The target is a RusA family crossover junction endodeoxyribonuclease from Chloroflexota, possibly a single domain of that protein.

Target sequence: MRQSHKSSEYRIVIPGKAVSFRSPKSGGYKAMIQEVAKRIFVKPIIGDTVEVRLDYFHLSRRRMDMDNIAKCVLDALNGIAYADDRQVRLQAATAYSLASVVFVEQGVVDLIKPLAQYEEYLFIRIREVRSTI

Starting binder sequence: MKKRRRPVFVIKRSPDVDLEETARNLLALFQEVTDDVEVRPGVPDPETGYVNDPDLTEEERREIAERLGPDRPGVLVFLYVPQ

Backbone model:
């Protein structure tokens, strides 16, 4: 299907606690991401830049290691959402503590809809950016 | 069934945005996935910064006032989730 030059966006919600790439639990978390992503991506995005944004909603009062969580997620998506990790630009990886009042800007309110269903979740946004000159 | 309340404060992007219209739009958004939601304007008292909503705890009122101050109105969303 031919889209406008703005491109389409894929949205994946992964319930539960996010796991650091360095954790011994990382393999199980990657497998869960892969199972969900395979239902969305029939084939990987080929040839263009893939922008990724991560928003993790969690119950912990501790600071989240978003760099290593992102590494785990991006590794899991390799070969499913995109063919080559050199395509990938991680635009943002943000953590939101649910232990207090959650503050969101009006422009990102769609990210909080899964609060109606899940205690904790990772929201993954994947967007193909067509190369234009 | 016992349900847990989750308060979310949606910060208004622009002072020109109508809070009542924003609240209606947010209610419609959440009602796509749940009927267990309440949405209403949250206007800080200009002297204290407190949003004096009866469904906020004292700690929640302080947290909003400390984070935003008296000049940042928004919309309160209360989600009710199963325990």
């Amino acid at each position: 299907m031919r889209q406008s030059h703005k491109s389409s966006e894929y949205r994946i919600v992964i319930p539960g606690k996010a796991v650091s790439f360095r954790s011994p639990k990382s393999g199980g978390y990657k497998a869960m991401i892969q199972e969900v992503a395979k239902r969305i991506f029939v084939k990987p995005i080929i040839g263009d830049t893939v922008e990724v944004r991560l928003d993790y909603f969690h119950l912990s009062r501790r600071r989240m290691d978003m760099d290593n969580i992102a590494k785990c997620v991006l590794d899991a998506l390799n070969g499913i959402a995109y063919a080559d990790d050199r395509q990938v630009r991680l635009q943002a990886a943000t953590a939101y503590s649910l232990a207090s009042v959650v503050f969101v800007e009006q422009g990102v309110v769609d990210l909080i809809k899964p609060l109606a269903q899940y205690e904790e979740y990772l929201f993954i946004r994947i967007r193909e950016v067509r190369s234009t000159i | 069934m016992k349900k847990r309340r989750r308060p979310v404060f949606v910060i208004k992007r622009s002072p020109d945005v109508d809070l009542e219209e924003t609240a209606r739009n947010l209610l419609a958004l959440f009602q796509e996935v749940t009927d267990d939601v309440e949405v209403r304007p949250g206007v800080p008292d200009p002297e204290t910064g407190y949003v004096n909503d009866p469904d906020l705890t004292e700690e929640e009122r302080r947290e909003i006032a400390e984070r935003l101050g008296p000049d940042r109105p928004g919309v309160l969303v209360f989600l009710y989730v199963p325990q």

All structures and outcomes here are computed predictions, and none has been checked by experiment.

## Variant 1: F30→L

In the starting binder, the initial parent sequence, F30 sits in the first helix against target I112 and K113. The predicted outcome of F30→L is a gain in binding. L30 keeps only the I112 contact, and binder L79 now reaches I112 too. The smaller side chain may let the binder settle more closely around this target helix. The swap joins the parent sequence.

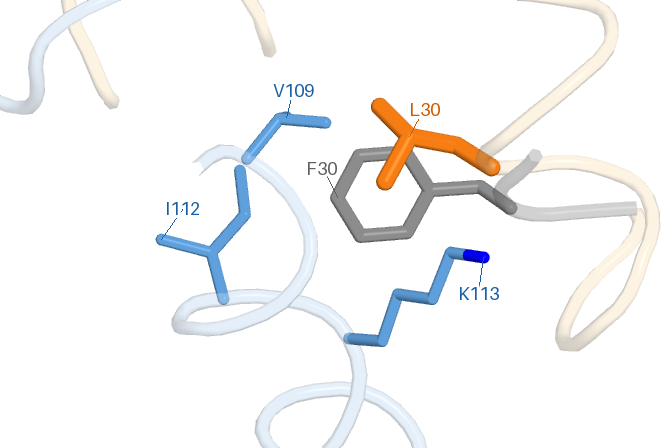
F30→L beside target V109, I112 and K113, with the old side chain gray, the new one orange and target residues blue. Only one of the repeated predictions is pictured each time, with dashes for its possible hydrogen bonds; the description keeps to bonds found in a majority of the models.

## Variant 2: P7→A, V8→A, L68→F, L79→P

In the binder's first strand, P7 touches target V101 and forms a backbone hydrogen bond with V102, while V8 meets target V102 and I112. Binder L68, in the second helix, contacts target F103, and L79, in the third strand, contacts target I112 and L115. Predicted binding moves sharply downward, and the set is dropped. F68 still meets F103, but both alanines and P79 only graze the target. Lost nonpolar packing and a proline within a strand are plausible causes, though none is isolated.

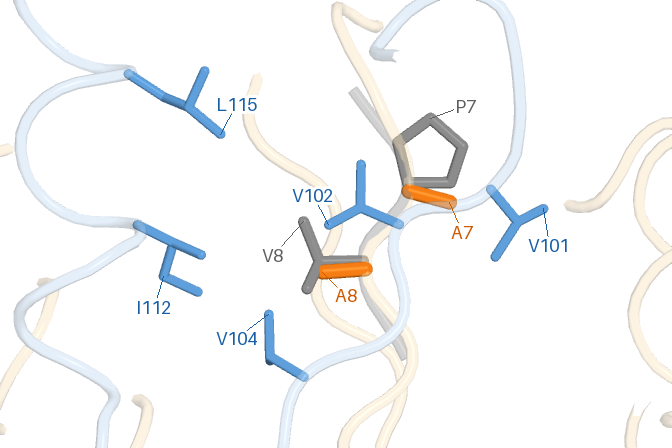
V8→A and P7→A with target V101, V102, V104, I112 and L115.

## Variant 3: L29→F

Binder L29, in the first helix, only brushes target V109 and K113. Swapping in phenylalanine leaves an about equally good binder in the prediction, so the parent sequence stands. F29 lies against target V109, D110 and K113, but binder L79 loses target I112, which may offset the added contact.

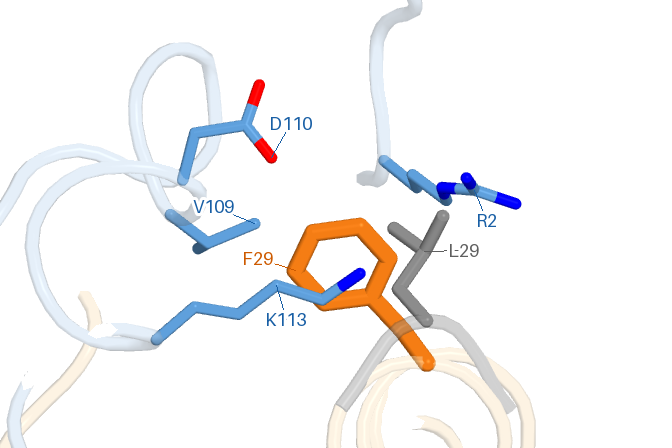
L29→F with target V109, D110 and K113.

## Variant 4: F9→N

Binder F9 pairs its backbone with target V102 and V104 and rests its ring on F103. With F9→N in place, predicted binding falls steeply, and F9 is retained. N9 makes only glancing contacts, its backbone bonds are gone, and binder P7 and V8 also lose their hold on target V102. Asparagine is polar and poorly suited to strands, so it probably undermines both packing and pairing.

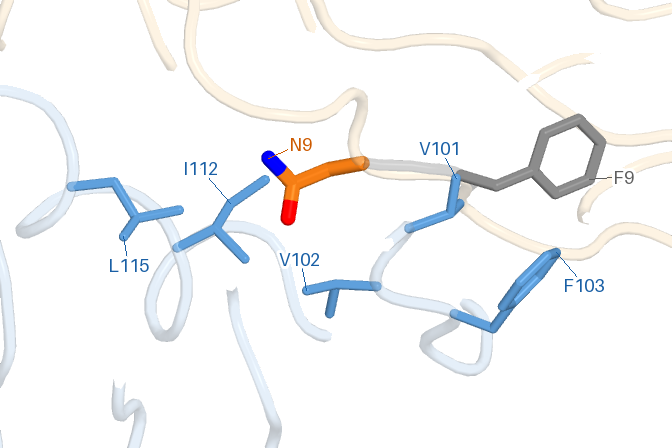
F9→N with target V101, V102, F103, I112 and L115.

## Variant 5: R13→N

Binder R13, in the loop after the first strand, touches target Q106 and hydrogen-bonds to it through the backbone. R13→N roughly matches the parent sequence in predicted binding and is not adopted. N13 keeps the backbone bond but not the packing, suggesting that the long, charged side chain adds little here.

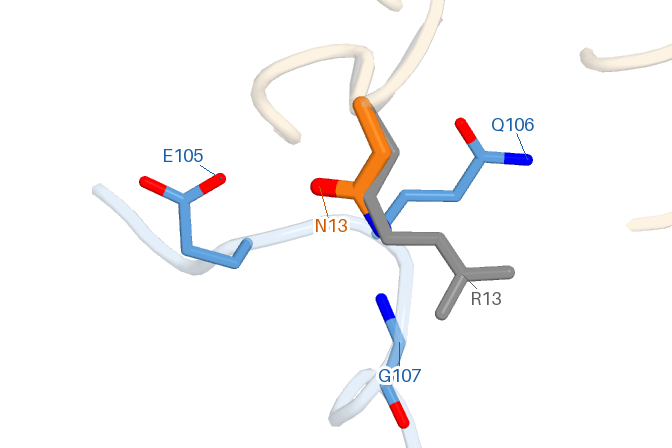
R13→N with target E105, Q106 and G107.

## Variant 6: P7→E

Binder P7 lies against target V101 and bonds to the V102 backbone. For engagement of the target, the predicted outcome of P7→E is a large loss, and the swap is discarded. The variant cannot be placed reliably on the target. A likely reason is the cost of bringing a negative charge into a largely nonpolar patch.

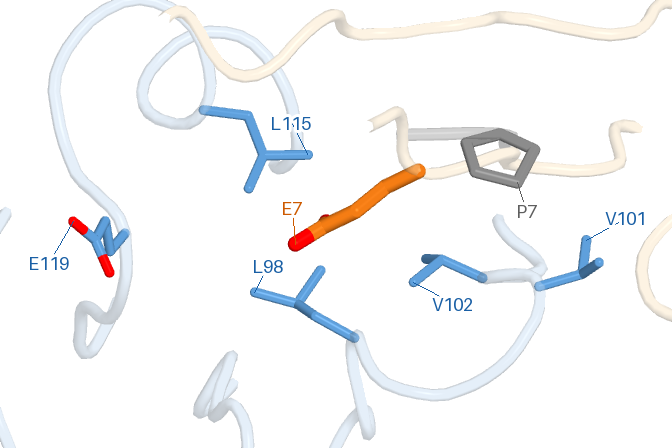
P7→E, laid onto the parent's pose, with target L98, V101, V102, L115 and E119.

## Variant 7: F9→I, V10→M, R13→F, V77→W

Binder F9 pairs with the target strand at V102 and V104, V10 and R13 touch target Q106, and V77, in the third strand, skims target I112. The computed outcome is a large loss of binding, so the parent sequence stays. The pose shifts: M10 takes over the backbone bonds of F9, and I9 turns toward target V104 and I112. F13 touches Q106, while W77 makes no lasting contact. The strand appears to slip by one residue, but no single swap can be blamed.

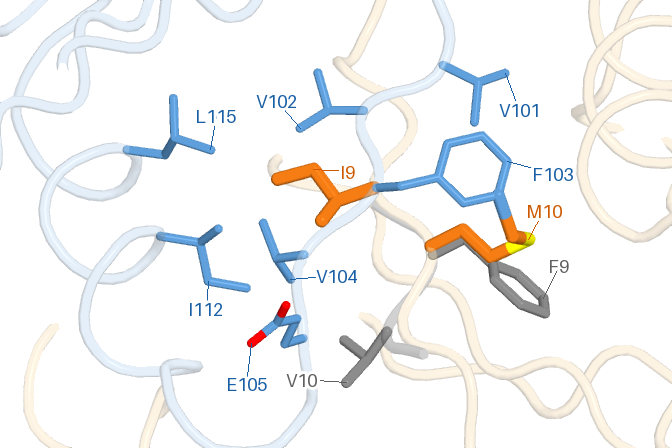
F9→I and V10→M with target V101 to E105, I112 and L115.

## Variant 8: R13→A, E60→L, E63→D, I64→L

Binder R13 contacts target Q106. In the binder's second helix, E60 touches target V101, E63 touches S100 and V101 and hydrogen-bonds to the V101 backbone, and I64 covers V101 and F103. The direction of predicted binding is strongly downward, and none of the swaps is kept. The pose shifts, L60 and D63 lose steady contact, and A13 scarcely reaches Q106, although L64 holds both partners. Aspartate may be too short to replace E63, but it is not tested alone.

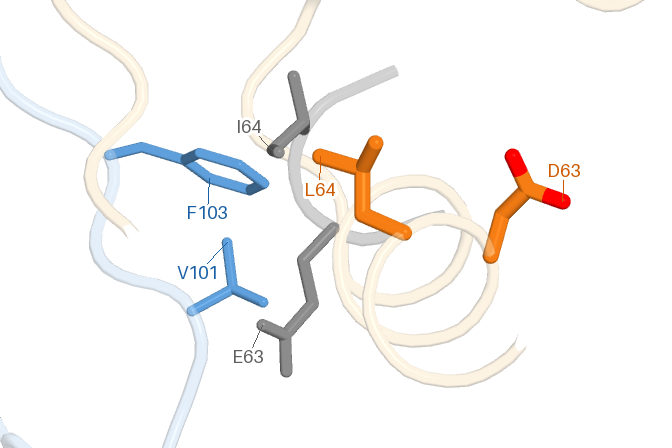
I64→L and E63→D with target V101 and F103, the old binder laid onto the new pose.

## Variant 9: P7→I

Binder P7 contacts target V101 and pairs with V102. Swapping in isoleucine is predicted to leave binding about the same, and P7 stays. The pose shifts, with I7 meeting target L98 and L115 and binder V8 taking over the backbone bond to V102. Unlike glutamate, a nonpolar side chain seems able to find compensating contacts here.

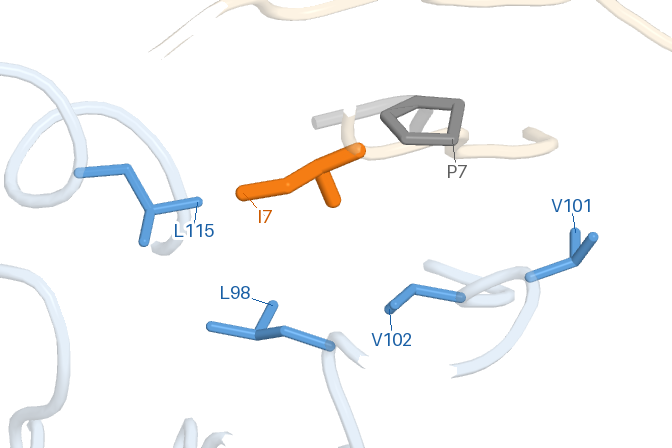
P7→I with target L98, V101, V102 and L115.

## Variant 10: R67→Q

Binder R67, in the second helix, leans on target F103. With R67→Q in place, modelled binding stays level, and the parent sequence is unchanged. Q67 also contacts F103, so this contact apparently does not need a positive charge.

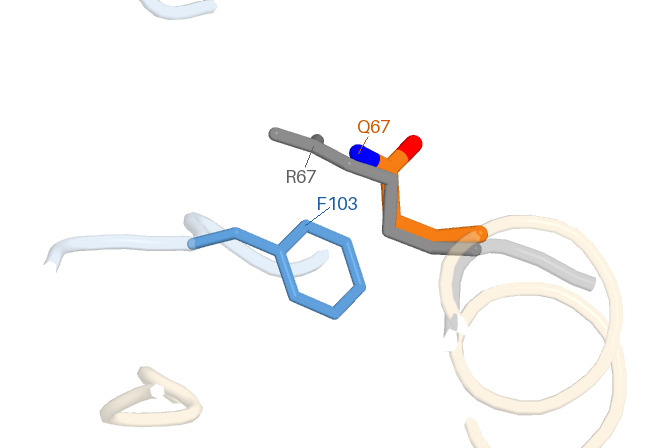
R67→Q with target F103.

## Variant 11: F9→Y, V10→R, E32→L, E59→R

Binder F9 pairs with the target strand and touches F103, and V10 meets target Q106. Binder E32, in the first helix, forms a salt bridge with target K113, while E59, in the second, grazes target R61. The set greatly underperforms the parent sequence in the prediction and is rejected. No dependable pose emerges. The swaps put a charge into the pairing strand, remove the salt bridge partner and may repel R61, any of which could contribute.

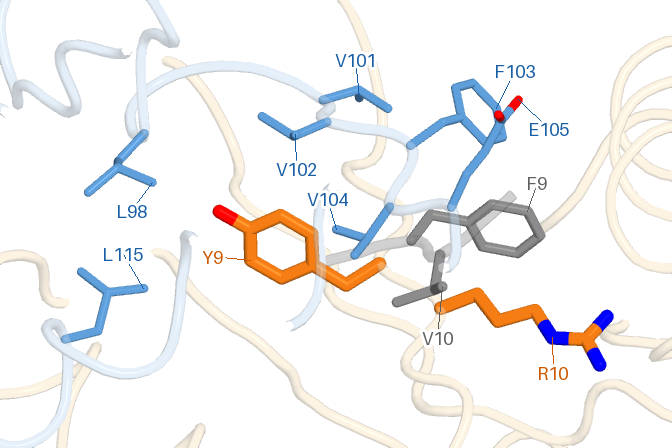
F9→Y and V10→R with target L98, V101 to E105 and L115.

## Variant 12: R67→H

Binder R67 rests against the ring of target F103. For target engagement, R67→H brings no real predicted change, and arginine remains. H67 keeps the contact, as glutamine does, suggesting that several polar side chains can cover this ring.

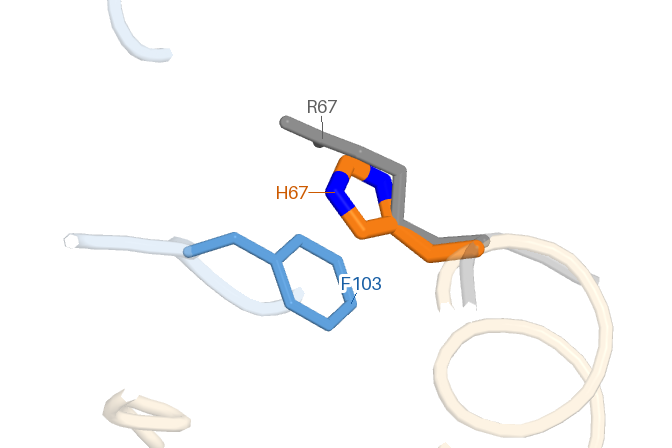
R67→H with target F103.

## Variant 13: V8→Y, F9→I, R13→Q, V81→F

Binder V8 sits against target V102 and I112, F9 pairs with V102 and V104, R13 contacts Q106, and V81, in the third strand, brushes L115. The predicted outcome is a severe loss of binding, and the set is dropped. Y8 moves to target L98, and I9 touches V102, V104 and I112 without the backbone bonds. Q13 only grazes Q106, and F81 finds no stable partner. Binder P7 and I11 each lose a backbone bond too. Tyrosine may be too bulky at position 8, though the loss of F9 could equally be responsible.

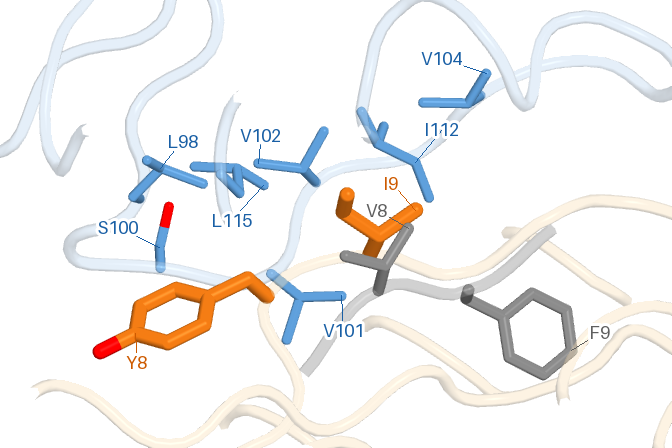
F9→I and V8→Y with target L98, V101, V102, V104, I112 and L115.

## Variant 14: I11→P

Binder I11, at the end of the first strand, forms backbone hydrogen bonds with target V104 and Q106. Predicted binding moves upward with I11→P, which enters the parent sequence. P11 hardly touches V104, and binder R13 loses its bond to Q106, while L30 gains target V109. These contacts do not readily explain the gain, though proline may stiffen the end of the strand.

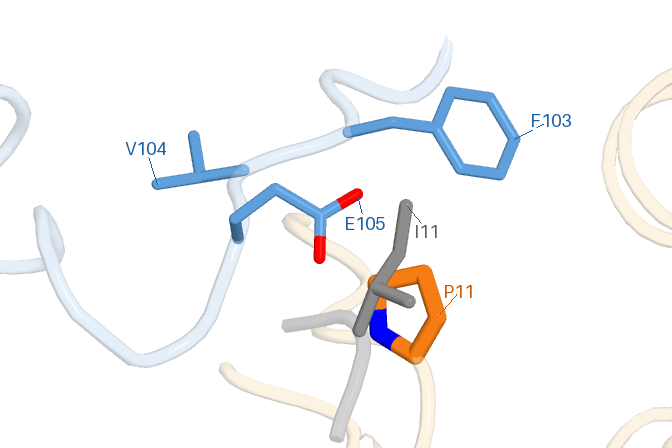
I11→P with target F103, V104 and E105.

## Variant 15: L29→F

In the parent sequence carrying P11, binder L29 only skims target K113. Swapping in phenylalanine gives an about equally good predicted binder and is not carried forward. F29 again covers target V109, D110 and K113, and binder V10 gains V109 as L30 loses it. The ring seems to redistribute packing without improving it.

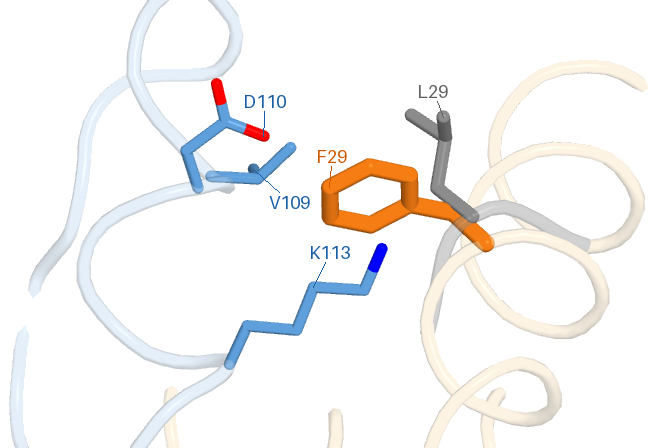
L29→F with target V109, D110 and K113.

## Variant 16: P7→L, V8→I, L26→I, L68→G

Binder P7 touches target V101 and pairs with V102, and V8 meets target V102, V104 and I112. Binder L26, in the first helix, contacts target V109, and L68 contacts F103. With these swaps in place, predicted binding rises, and all four join the parent sequence. L7, I8 and I26 keep their predecessors' partners, while G68 nearly loses F103. Binder V10 and L29 gain target V109, although L30, I64 and L79 each lose a contact. Larger nonpolar residues on the strand may fill the interface better, but no swap can be credited individually.

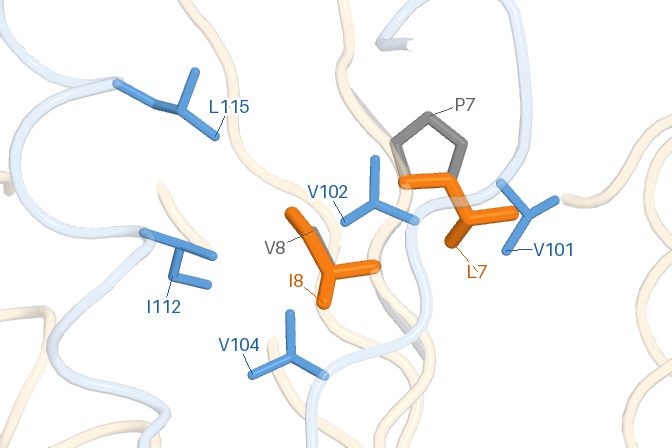
V8→I and P7→L with target V101, V102, V104, I112 and L115.

## Variant 17: E60→Q

Binder E60, in the second helix, touches target V101. E60→Q about matches the parent sequence in computed binding and is not kept. Q60 makes the same contact, which suggests that side-chain shape matters more than charge beside this valine.

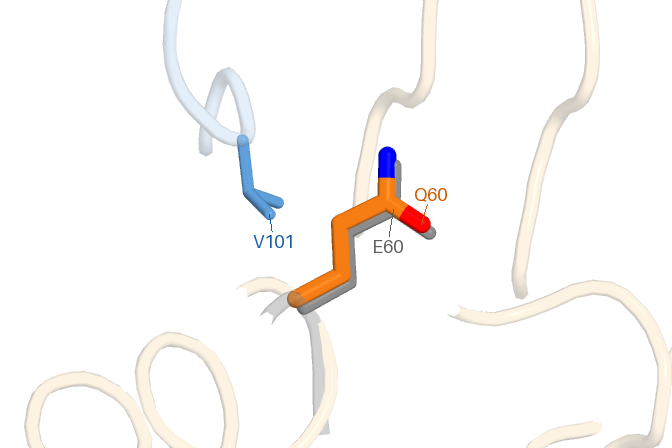
E60→Q with target V101.

## Variant 18: L29→K

Binder L29 now lies against target V109, D110 and K113. The predicted outcome of L29→K for engagement is essentially no change, so leucine stays. K29 only brushes D110 and K113, forming no salt bridge. Since leucine, phenylalanine and lysine fare alike, this position probably contributes little.

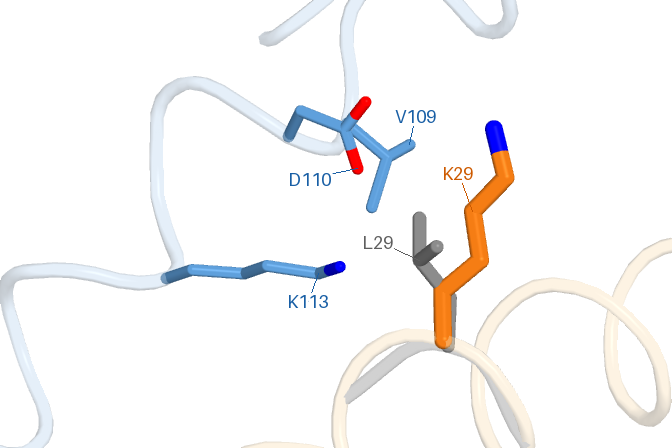
L29→K with target V109, D110 and K113.

## Variant 19: R6→D, L30→F, L79→Q, V81→D

Binder R6, in the first strand, touches target L98, L30 meets I112, L79 meets L115, and V81 grazes L115. The predicted outcome is a large loss of binding, and the parent sequence stands. No reliable pose is found. The set reverses the favorable F30→L and brings polar or acidic groups beside target leucines, so several causes are plausible.

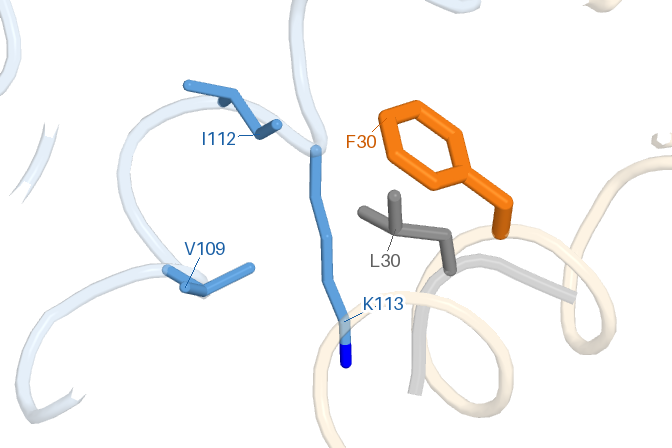
L30→F, with the variant laid onto the parent's pose, beside target V109, I112 and K113.

## The best design and what the target favors

The best design is variant 16, which carries P7→L, V8→I, I11→P, L26→I, F30→L and L68→G. Its interface is modelled with confidence, and its predicted binding is far better than that of the starting binder.

Final binder sequence: MKKRRRLIFVPKRSPDVDLEETARNILALLQEVTDDVEVRPGVPDPETGYVNDPDLTEEERREIAERGGPDRPGVLVFLYVPQ

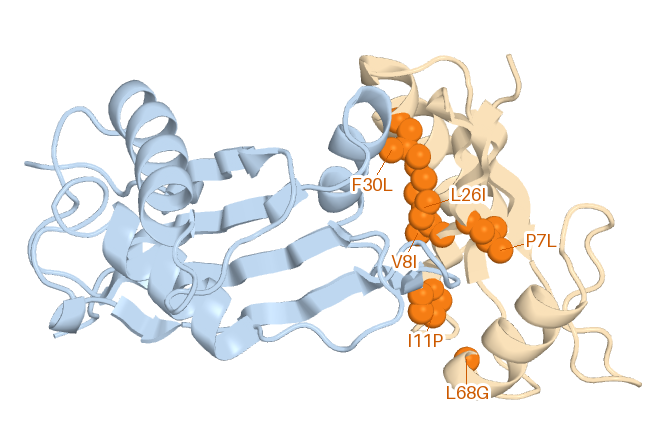
The final complex, with the target pale blue, the binder pale orange and side chains that differ from the start as orange spheres.

The predictions favor a binder strand that pairs with target V102 and V104 and carries nonpolar side chains: L7 against target V101, I8 against V102, V104 and I112, and F9 on F103. Proline is favored at position 11, despite the backbone bonds it gives up. Against the target helix from V109 to A116, the favored design presents aliphatic residues at positions 26, 30, 33 and 79, with leucine preferred to phenylalanine at 30. It also retains the salt bridge from binder E32 to target K113 and the hydrogen bond from binder E63 to the target V101 backbone, although neither is tested alone.

Binder positions 13, 29, 60 and 67 tolerate the single swaps tried. The predictions argue most directly against glutamate at position 7 and asparagine at position 9. With less certainty, because the swaps come in groups, they also disfavor other replacements of F9, a much smaller or bulkier residue at 8, and proline or a polar side chain at 79.